# Designing a nanobody against an MD-2-related lipid-recognition protein

A tyrosine sits on a strand between a glutamate and a leucine, the only aromatic residue at the core of a site made largely of aliphatic side chains and a proline-rich loop. It belongs to the target, an MD-2-related lipid-recognition domain-containing protein from Oppiidae. Every structure and effect on binding described here is computed rather than measured.

Target sequence: MKTSIVLLLSLISQYSDVSCVEFKDCGSVDGKVTSIVVQDCGVSDDYCPLHIGKTASIDMKFTANVDSDKATVILTGIIPDIGAIEYLTEDGCNGKYNLKCPIKKGNQYEMKFEMQAPPVPADMTLSILVKLVDSNGKNMICQQFPAHVIP

Starting nanobody: EVQLVESGGRLVRTGGSLRLSCAASGFISSIVLMGWFRQAPGKEREVVAAIMTIGGSTWHADSVKGRFTISRDNAKNTVYLQMNSLKPEDTAVYYCAASRNLNLDEERWQYWGQGTQVTVSS

Computed backbone of the complex, before any changes:
């Protein structure tokens, strides 16, 4: 009874609860991302919703593989038929990202922030590229996910 | 270097219409947004409308939706702001701006015109 229920719950979980959103590591060479949560992402679709005029919260947990005195956040939109266009570049330790520099090798961190929908057409699907660049000019975080702009 | 030159600001009556123009020149190949900001006396500068230089997608602030329309002449690298149903609260210096990124926050825009005064009288 208990063994059979656990097996059934595991199968049901794999069948019904799996998020369709695919977060791709695009080269987190100086860190390891251990958790990604984007607001309302993957609830019923294989994209993260970005509501026009509102923000979406993004939360990424990672382990640092190097020491770094700096952390630079780079957000990029990858737009069909146009390509990659920067959304912002700024200091990741400025208080907006829940990070404090210096970053210490072996420690776990949580990068948290909010992003507005970019001024692209409603109902467009694009990829959002999130980078955290360290003092060596290498990516501590590089994650890419599909987003959909909703009215 | 990108240069932006606005024109068309003047005194108009409440309910009137006005079209602002902004001509872009210089090294414009990296510009992905052009737009209009405004600054009323004693207030912070705010974004009014923006347009993508590729695809032509537009954005308008809620305070001007249905009254103002941004458009672009791709051949001349010129952006327009058609302003209809003008109100006294639309009185401001209007600035053309251009950006290499998709962020609408004022501090993210790299290139600015000199500003053109729009005054809406009773």
């Amino acid at each position: 009874m208990k063994t059979s229920i656990v097996l059934l719950l595991s199968l049901i979980s794999q069948y019904s609860d799996v998020s369709c959103v695919e977060f791709k590591d695009c080269g987190s060479v100086d860190g390891k991302v251990t958790s990604i949560v984007v607001q309302d992402c993957g609830v019923s679709d294989d994209y993260c919703p970005l509501h026009i005029g509102k923000t979406a919260s993004i939360d990424m947990k990672f382990t640092a593989n190097v020491d770094s005195d700096k952390a630079t956040v780079i957000l990029t939109g990858i737009i069909p038929d146009i390509g990659a266009i920067e959304y912002l570049t700024e200091d990741g330790c400025n208080g907006k990202y829940n990070l404090k520099c210096p970053i210490k090798k072996g420690n776990q961190y949580e990068m948290k922030f909010e992003m507005q929908a970019p001024p692209v057409p409603a109902d467009m699907t694009l990829s959002i590229l999130v980078k955290l660049v360290d003092s060596n000019g290498k990516n501590m975080i590089c994650q890419q996910f599909p987003a959909h702009v909703i009215p | 270097e990108v240069q932006l030159v606005e024109s068309g600001g003047r005194l108009v009556r409440t309910g009137g219409s006005l079209r602002l123009s902004c001509a872009a020149s210089g090294f414009i190949s990296s510009i992905v947004l052009m737009g209009w900001f405004r600054q009323a006396p004693g207030k912070e500068r705010e974004v009014v409308a923006a347009i993508m230089t590729i695809g032509g997608s537009t954005w308008h602030a809620d305070s001007v939706k249905g009254r103002f329309t941004i458009s672009r002449d791709n051949a001349k690298n010129t952006v327009y702001l058609q302003m209809n149903s003008l109100k006294p609260e639309d009185t401001a210096v209007y600035y053309c701006a251009a950006s290499r990124n998709l962020n609408l926050d004022e501090e993210r825009w790299q290139y600015w015109g000199q500003g053109t005064q729009v005054t809406v009288s009773s």

Numbering runs sequentially along each chain, without an antibody scheme. Initially, the nanobody's CDR3 lies along the target from I85 to E90, CDR2 meets target I82, V120 and P121, and CDR1 touches target I85 and P119. All changes are made in the incumbent, the best nanobody so far.

## Design 1

What follows from N to L at position 101 and D to F at position 105, both in CDR3?

Result: Predicted binding is much weaker. Binder N101 rests against target E86 and Y87, while binder D105 only grazes target Q116. The variant cannot be placed reliably, so contacts do not reveal which change is responsible. The starting nanobody remains the incumbent.

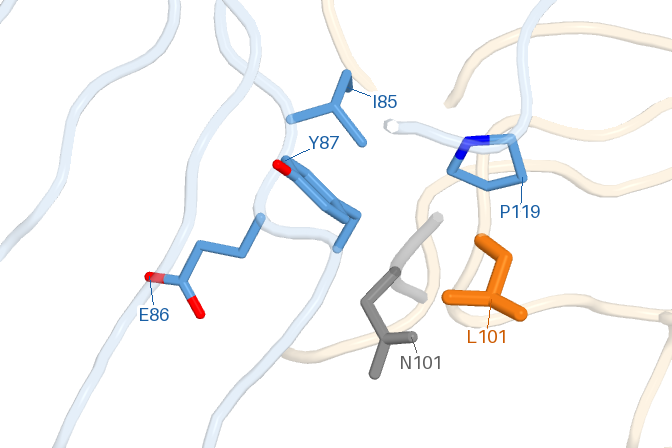
N to L at position 101 near target E86 and Y87, with the old side chain gray, the new one orange and target residues blue. Each close-up shows one of several predicted models, with close polar atoms joined by dashes; the discussion ignores those that don't recur across predictions.

## Design 2

How does CDR3 respond to N to F at position 103 and R to E at position 108?

Result: Predicted affinity falls sharply. Binder N103 lies against target Y87, and binder R108 forms a salt bridge with target E90 and a hydrogen bond to the T89 backbone. A glutamate could repel E90, but the variant has no dependable model and neither change is isolated.

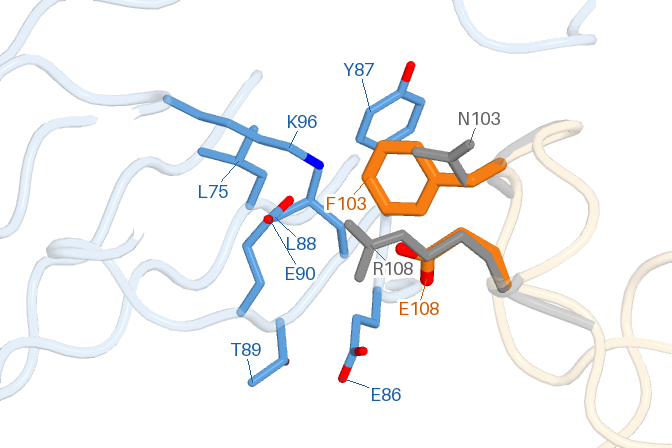
N to F at position 103 and R to E at position 108, overlaid on the incumbent's pose near target Y87 and E90.

## Design 3

What about L to F at position 33 in CDR1 with L to Y at position 104 in CDR3?

Result: The pair is predicted to be severely damaging. Both binder leucines contact target P119. With aromatic rings in their place, no convincing bound arrangement emerges, and the cause stays unresolved.

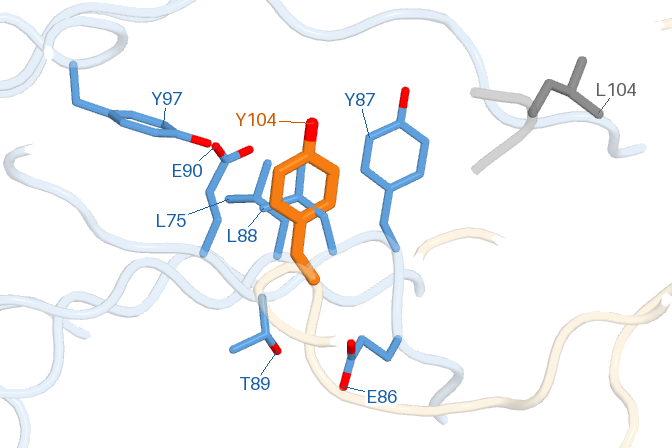
L to Y at position 104, superimposed on the incumbent's pose near target Y87, L88 and T89.

## Design 4

What does N to I at position 103 do alone?

Result: Predicted binding is greatly reduced. The binder's asparagine lies against target Y87, whereas the isoleucine variant finds no reliable placement. A small polar amide may suit the neighboring strand better than a branched hydrocarbon that cannot hydrogen-bond.

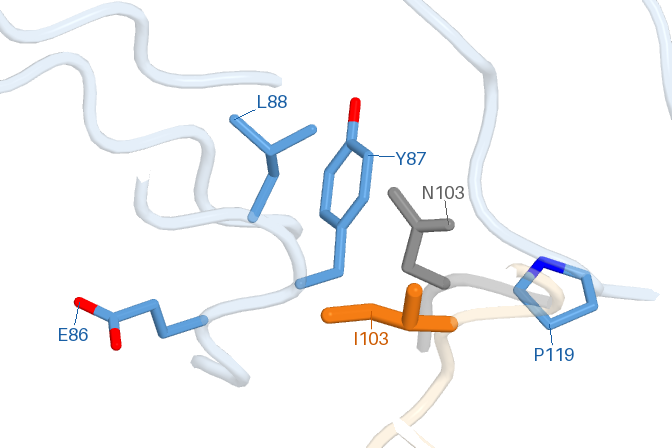
N to I at position 103, beside target E86, Y87 and L88.

## Design 5

How does G to L at position 55 in CDR2 fare with D to F at position 105?

Result: Predicted binding is stronger, and this design becomes the incumbent. Where glycine has no steady contact, binder L55 reaches target I82, P121 and M124. Binder F105 settles against target Q116, which aspartate only brushes, and binder N103 gains a backbone hydrogen bond with target Y87. Covering more nonpolar surface plausibly helps, though the credit cannot be divided between the changes.

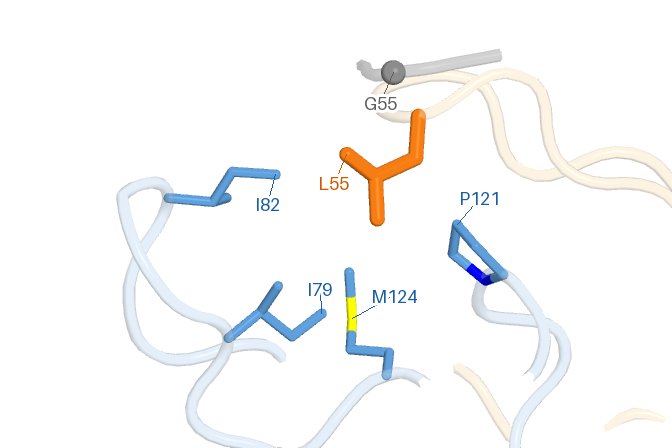
G to L at position 55, among target I79, I82, P121 and M124.

## Design 6

What is the effect of R to H at position 108?

Result: Predicted affinity rises, and H108 is carried forward. In the incumbent, binder R108 now only skims target T89 and E90. Histidine sits against target L88 and E90, while binder E107 gains a salt bridge with target K96. A compact, mostly neutral ring may fit better here than a long positive side chain.

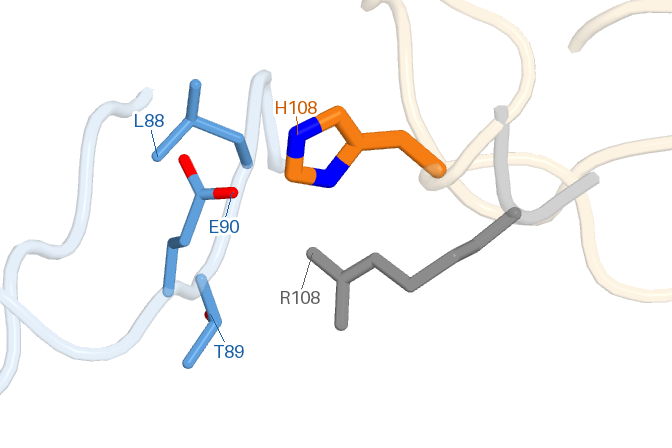
R to H at position 108, beside target L88, T89 and E90.

## Design 7

What happens with L to Y at position 33 and H to K at position 108?

Result: Predicted binding is far weaker, and neither change is kept. Binder L33 contacts target P119, and binder H108 contacts target L88 and E90. Lysine might lose the ring's fit, but without a trustworthy complex or separate tests, that remains a guess.

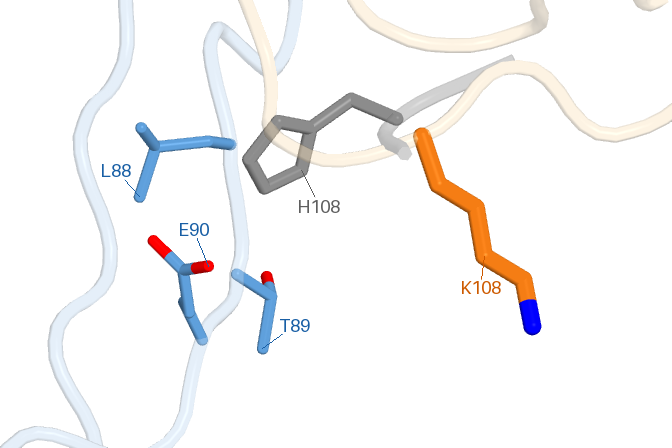
H to K at position 108, laid over the incumbent's pose near target L88, T89 and E90.

## Design 8

How do N to S at position 101 and N to K at position 103 fare together?

Result: Predicted affinity falls steeply, and the variant has no settled placement. Binder N101 meets target E86 and Y87, while binder N103 pairs its backbone with that tyrosine. Designs 2 and 4 make the loss of N103 a reasonable suspect, although serine may contribute.

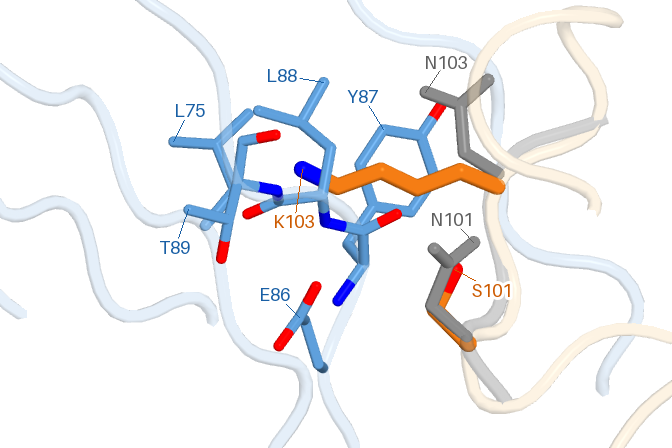
N to S at position 101 and N to K at position 103, overlaid on the incumbent's pose near target E86 and Y87.

## Design 9

What does L to N at position 104 do?

Result: This single change is predicted to be highly damaging. Binder L104 makes only glancing contact with target Q116 and P119, so contacts do not explain why the variant loses a reliable placement. Leucine may help shape CDR3, and it stays.

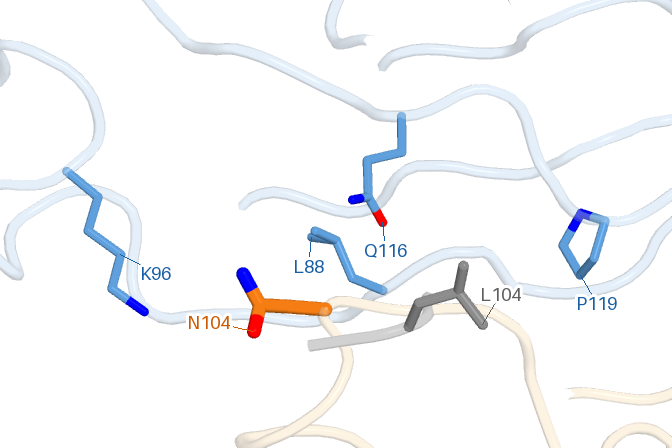
L to N at position 104, set on the incumbent's pose with target L88, K96, Q116 and P119.

## Design 10

How does CDR2 respond to I to M at position 54 and L to F at position 55?

Result: Predicted binding is essentially unchanged, so the incumbent stays. Binder M54 keeps isoleucine's contact with target I82. Binder F55 retains target I82, P121 and M124 and adds I79. This patch seems to accept different hydrophobic shapes without rewarding extra bulk.

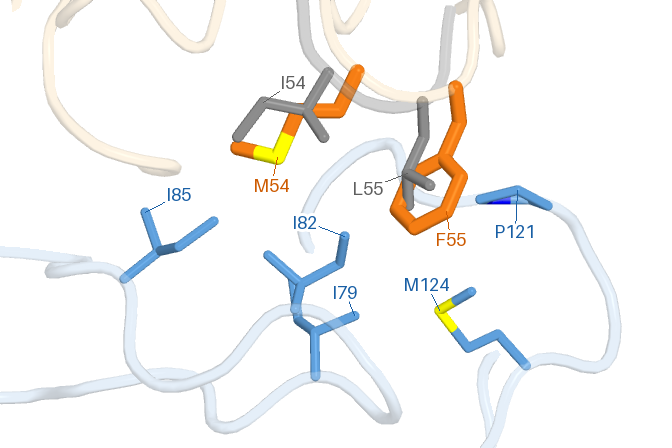
I to M at position 54 and L to F at position 55, near target I79, I82, P121 and M124.

## Design 11

What comes of L to V at position 102 and E to D at position 107, both in CDR3?

Result: Predicted binding is sharply reduced. Like leucine, binder V102 touches target I85, Y87 and P118 and bonds to the E86 backbone. Binder D107 keeps the salt bridge to target K96 and stays near the like-charged E90. Elsewhere, binder L55 loses target P121. Shorter side chains may shift the nanobody, but the contacts explain little of so large a loss.

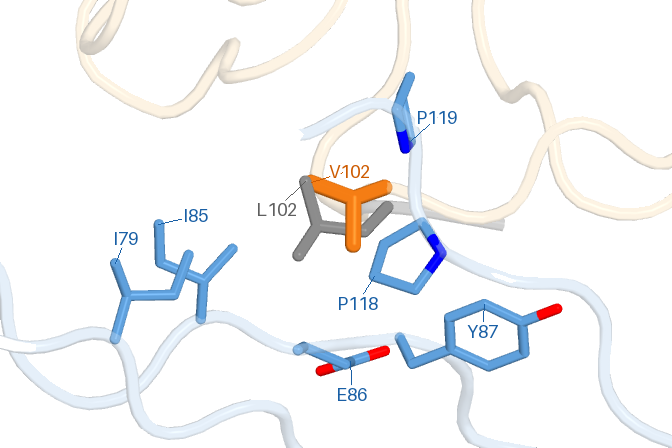
L to V at position 102, among target I85, E86, Y87 and P118.

## Design 12

What about M to I at position 52 in CDR2 with W to Y at position 59?

Result: Predicted affinity falls a long way. Binder residue 52 keeps target V120 and adds P119. Binder residue 59 trades faint contacts with the target's I52, G53 and P119 for firmer contact with that isoleucine. However, binder L55 loses target P121, and binder N103 no longer rests against target Y87. The local gains may come at the expense of the overall fit.

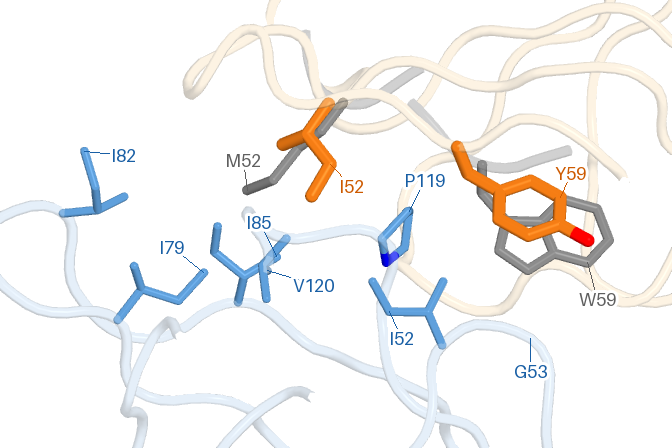
M to I at position 52 and W to Y at position 59, near target I52, G53, P119 and V120.

## Design 13

What follows from S to D at position 57 in CDR2 and L to W at position 102?

Result: Predicted binding is much weaker, with no credible complex. Binder S57 hydrogen-bonds to the target's P119 backbone and touches V120 and P121, while binder L102 fits among target I85, Y87 and P118. Aspartate lacks serine's hydrogen-bond donor and tryptophan may be too bulky, so either could be responsible.

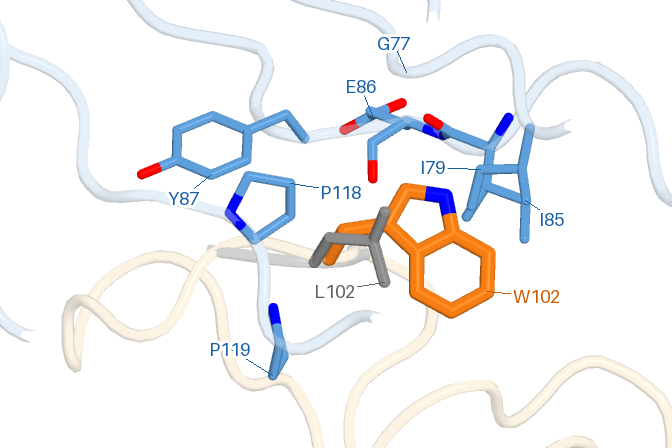
L to W at position 102, superimposed on the incumbent's pose among target I79, I85, Y87 and P118.

## Design 14

How does L to G at position 55 fare with H to F at position 108?

Result: The combination is predicted to be very damaging, and its placement is uncertain. Glycine removes the side chain covering target I82, P121 and M124. Phenylalanine lacks histidine's polar nitrogens, which may matter beside target E90. The two effects cannot be separated.

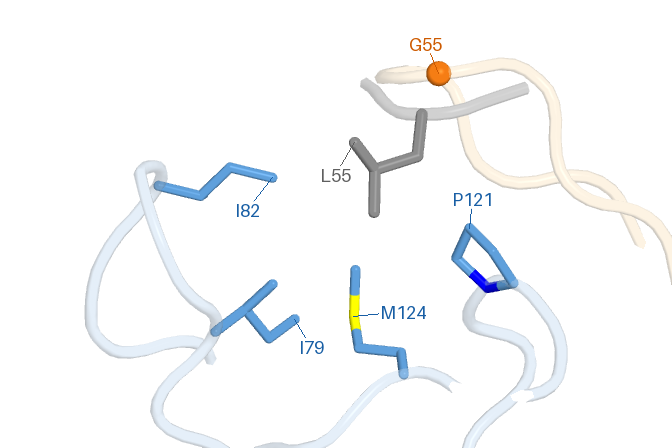
L to G at position 55, overlaid on the incumbent's pose near target I82, P121 and M124.

## Design 15

What happens with M to Y at position 52 and L to E at position 102?

Result: Predicted affinity falls heavily, and the new contacts cannot be assigned. Binder M52 leans on target V120, and binder L102 occupies the largely nonpolar surface of target I85, Y87 and P118. Burying a charge there is probably costly, though the new tyrosine could also crowd V120.

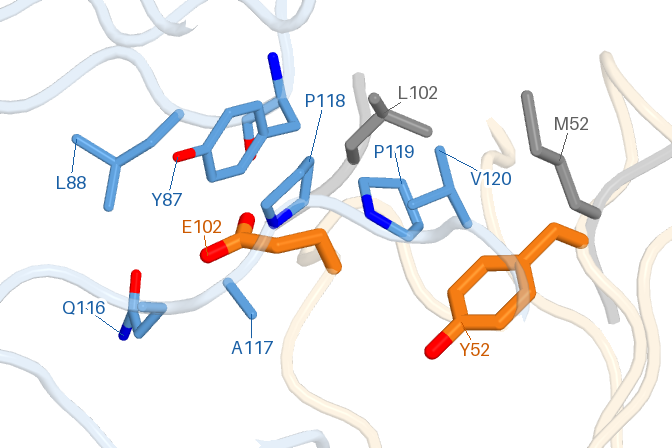
M to Y at position 52 and L to E at position 102, near target Y87, P118, P119 and V120.

## Design 16

What do S to R at position 57 and H to R at position 108 do together?

Result: Predicted binding is greatly reduced, leaving no dependable model. Arginine may be too large for binder S57's place against target P119, V120 and P121. The other change reverses design 6, removing the histidine that meets target L88 and E90.

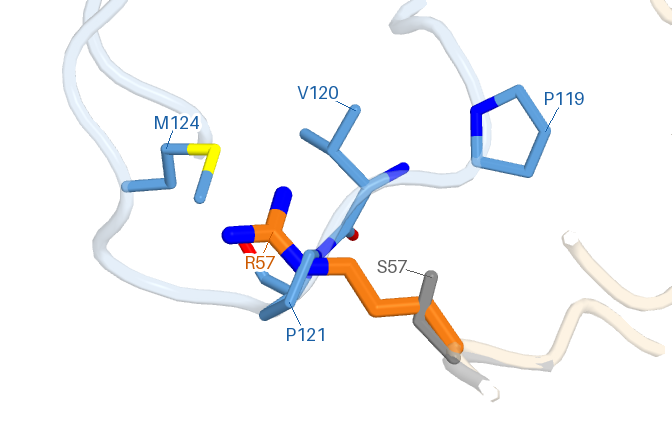
S to R at position 57, laid over the incumbent's pose near target P119, V120, P121 and M124.

## Design 17

What comes of L to Y at position 33 with N to L at position 101?

Result: Predicted binding is improved, giving a new incumbent. Binder Y33 keeps the contact with target P119 and adds a hydrogen bond to its backbone. Binder L101 retains target E86 but leaves Y87, which gains contact with binder F105 and a hydrogen bond from binder N103 to its backbone. Meanwhile, binder S57 loses its bond to target P119 and its contact with V120, and binder E107 loses its salt bridge.

Each change also appears in a design with far weaker predicted binding (1 and 7), which suggests that the accompanying residues matter.

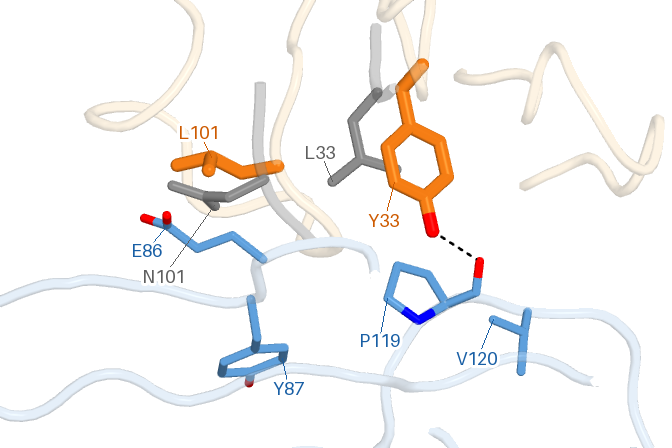
L to Y at position 33 and N to L at position 101, near target E86, Y87, P119 and V120.

## Design 18

What about Y to M at position 33 and L to R at position 101?

Result: The pair is predicted to be tolerated, with no clear gain, so the incumbent stays. Binder M33 touches target P119 without tyrosine's hydrogen bond, while binder S57 regains its own bond there. Binder R101 adds a salt bridge to target E86 and contact with Y87. Binder L102 exchanges target Y87 for P119 and V120. Gains and losses appear to balance.

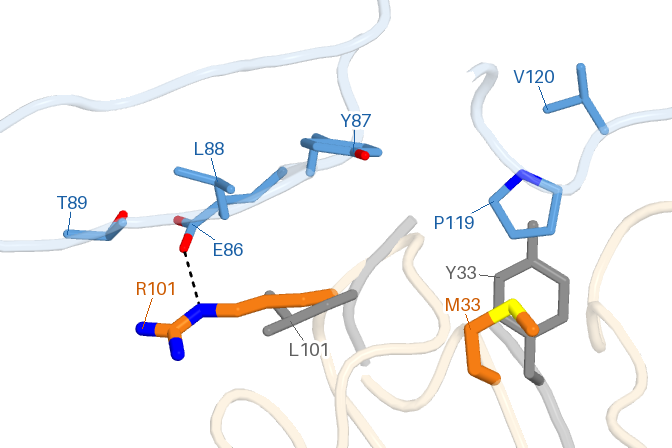
Y to M at position 33 and L to R at position 101, near target E86, Y87, P119 and V120.

## What this target wants from a binder

Design 17 is the best overall, carrying Y33, L55, L101, F105 and H108. Its interface is confidently modelled, and its predicted binding is far stronger than that of the starting nanobody.

Final sequence: EVQLVESGGRLVRTGGSLRLSCAASGFISSIVYMGWFRQAPGKEREVVAAIMTILGSTWHADSVKGRFTISRDNAKNTVYLQMNSLKPEDTAVYYCAASRLLNLFEEHWQYWGQGTQVTVSS

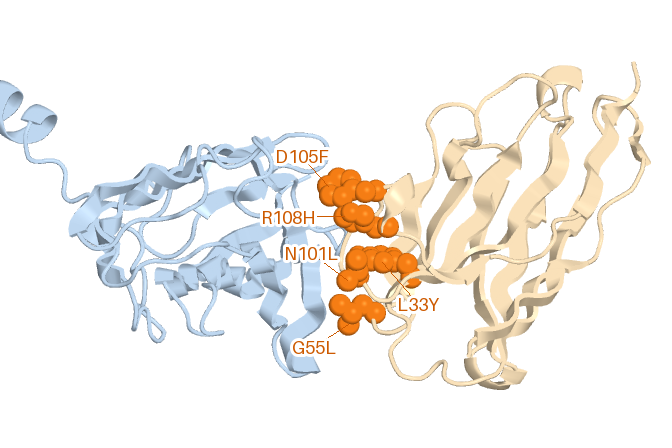
The final complex, with the target pale blue, the binder pale orange and side chains that differ from the start as orange spheres.

The predictions favor a CDR3 that follows the target strand around Y87. Binder L102 supplies a medium-sized hydrophobic side chain against target I79, I85, Y87 and P118, plus a backbone bond to E86. Beside it, the predictions favor a small amide at binder position 103, leucine at 104 and, with less direct support, an aromatic ring at 105 against target Y87 and Q116. Histidine is preferred to arginine at binder position 108, although it has no steady contact in the final model.

Around the target's proline-rich loop, the favored binder has hydrophobic residues at 54 and 55 covering target I82, P121 and M124, methionine at 52 against target V120, and a small serine at 57. Binder positions 33 and 101 allow alternatives, with tyrosine plus leucine and methionine plus arginine faring about equally.

The predictions argue most directly against isoleucine at binder position 103 and asparagine at 104. Paired changes also caution against shrinking, enlarging or charging L102, placing a charge at 57, replacing M52 or removing the side chain at 55.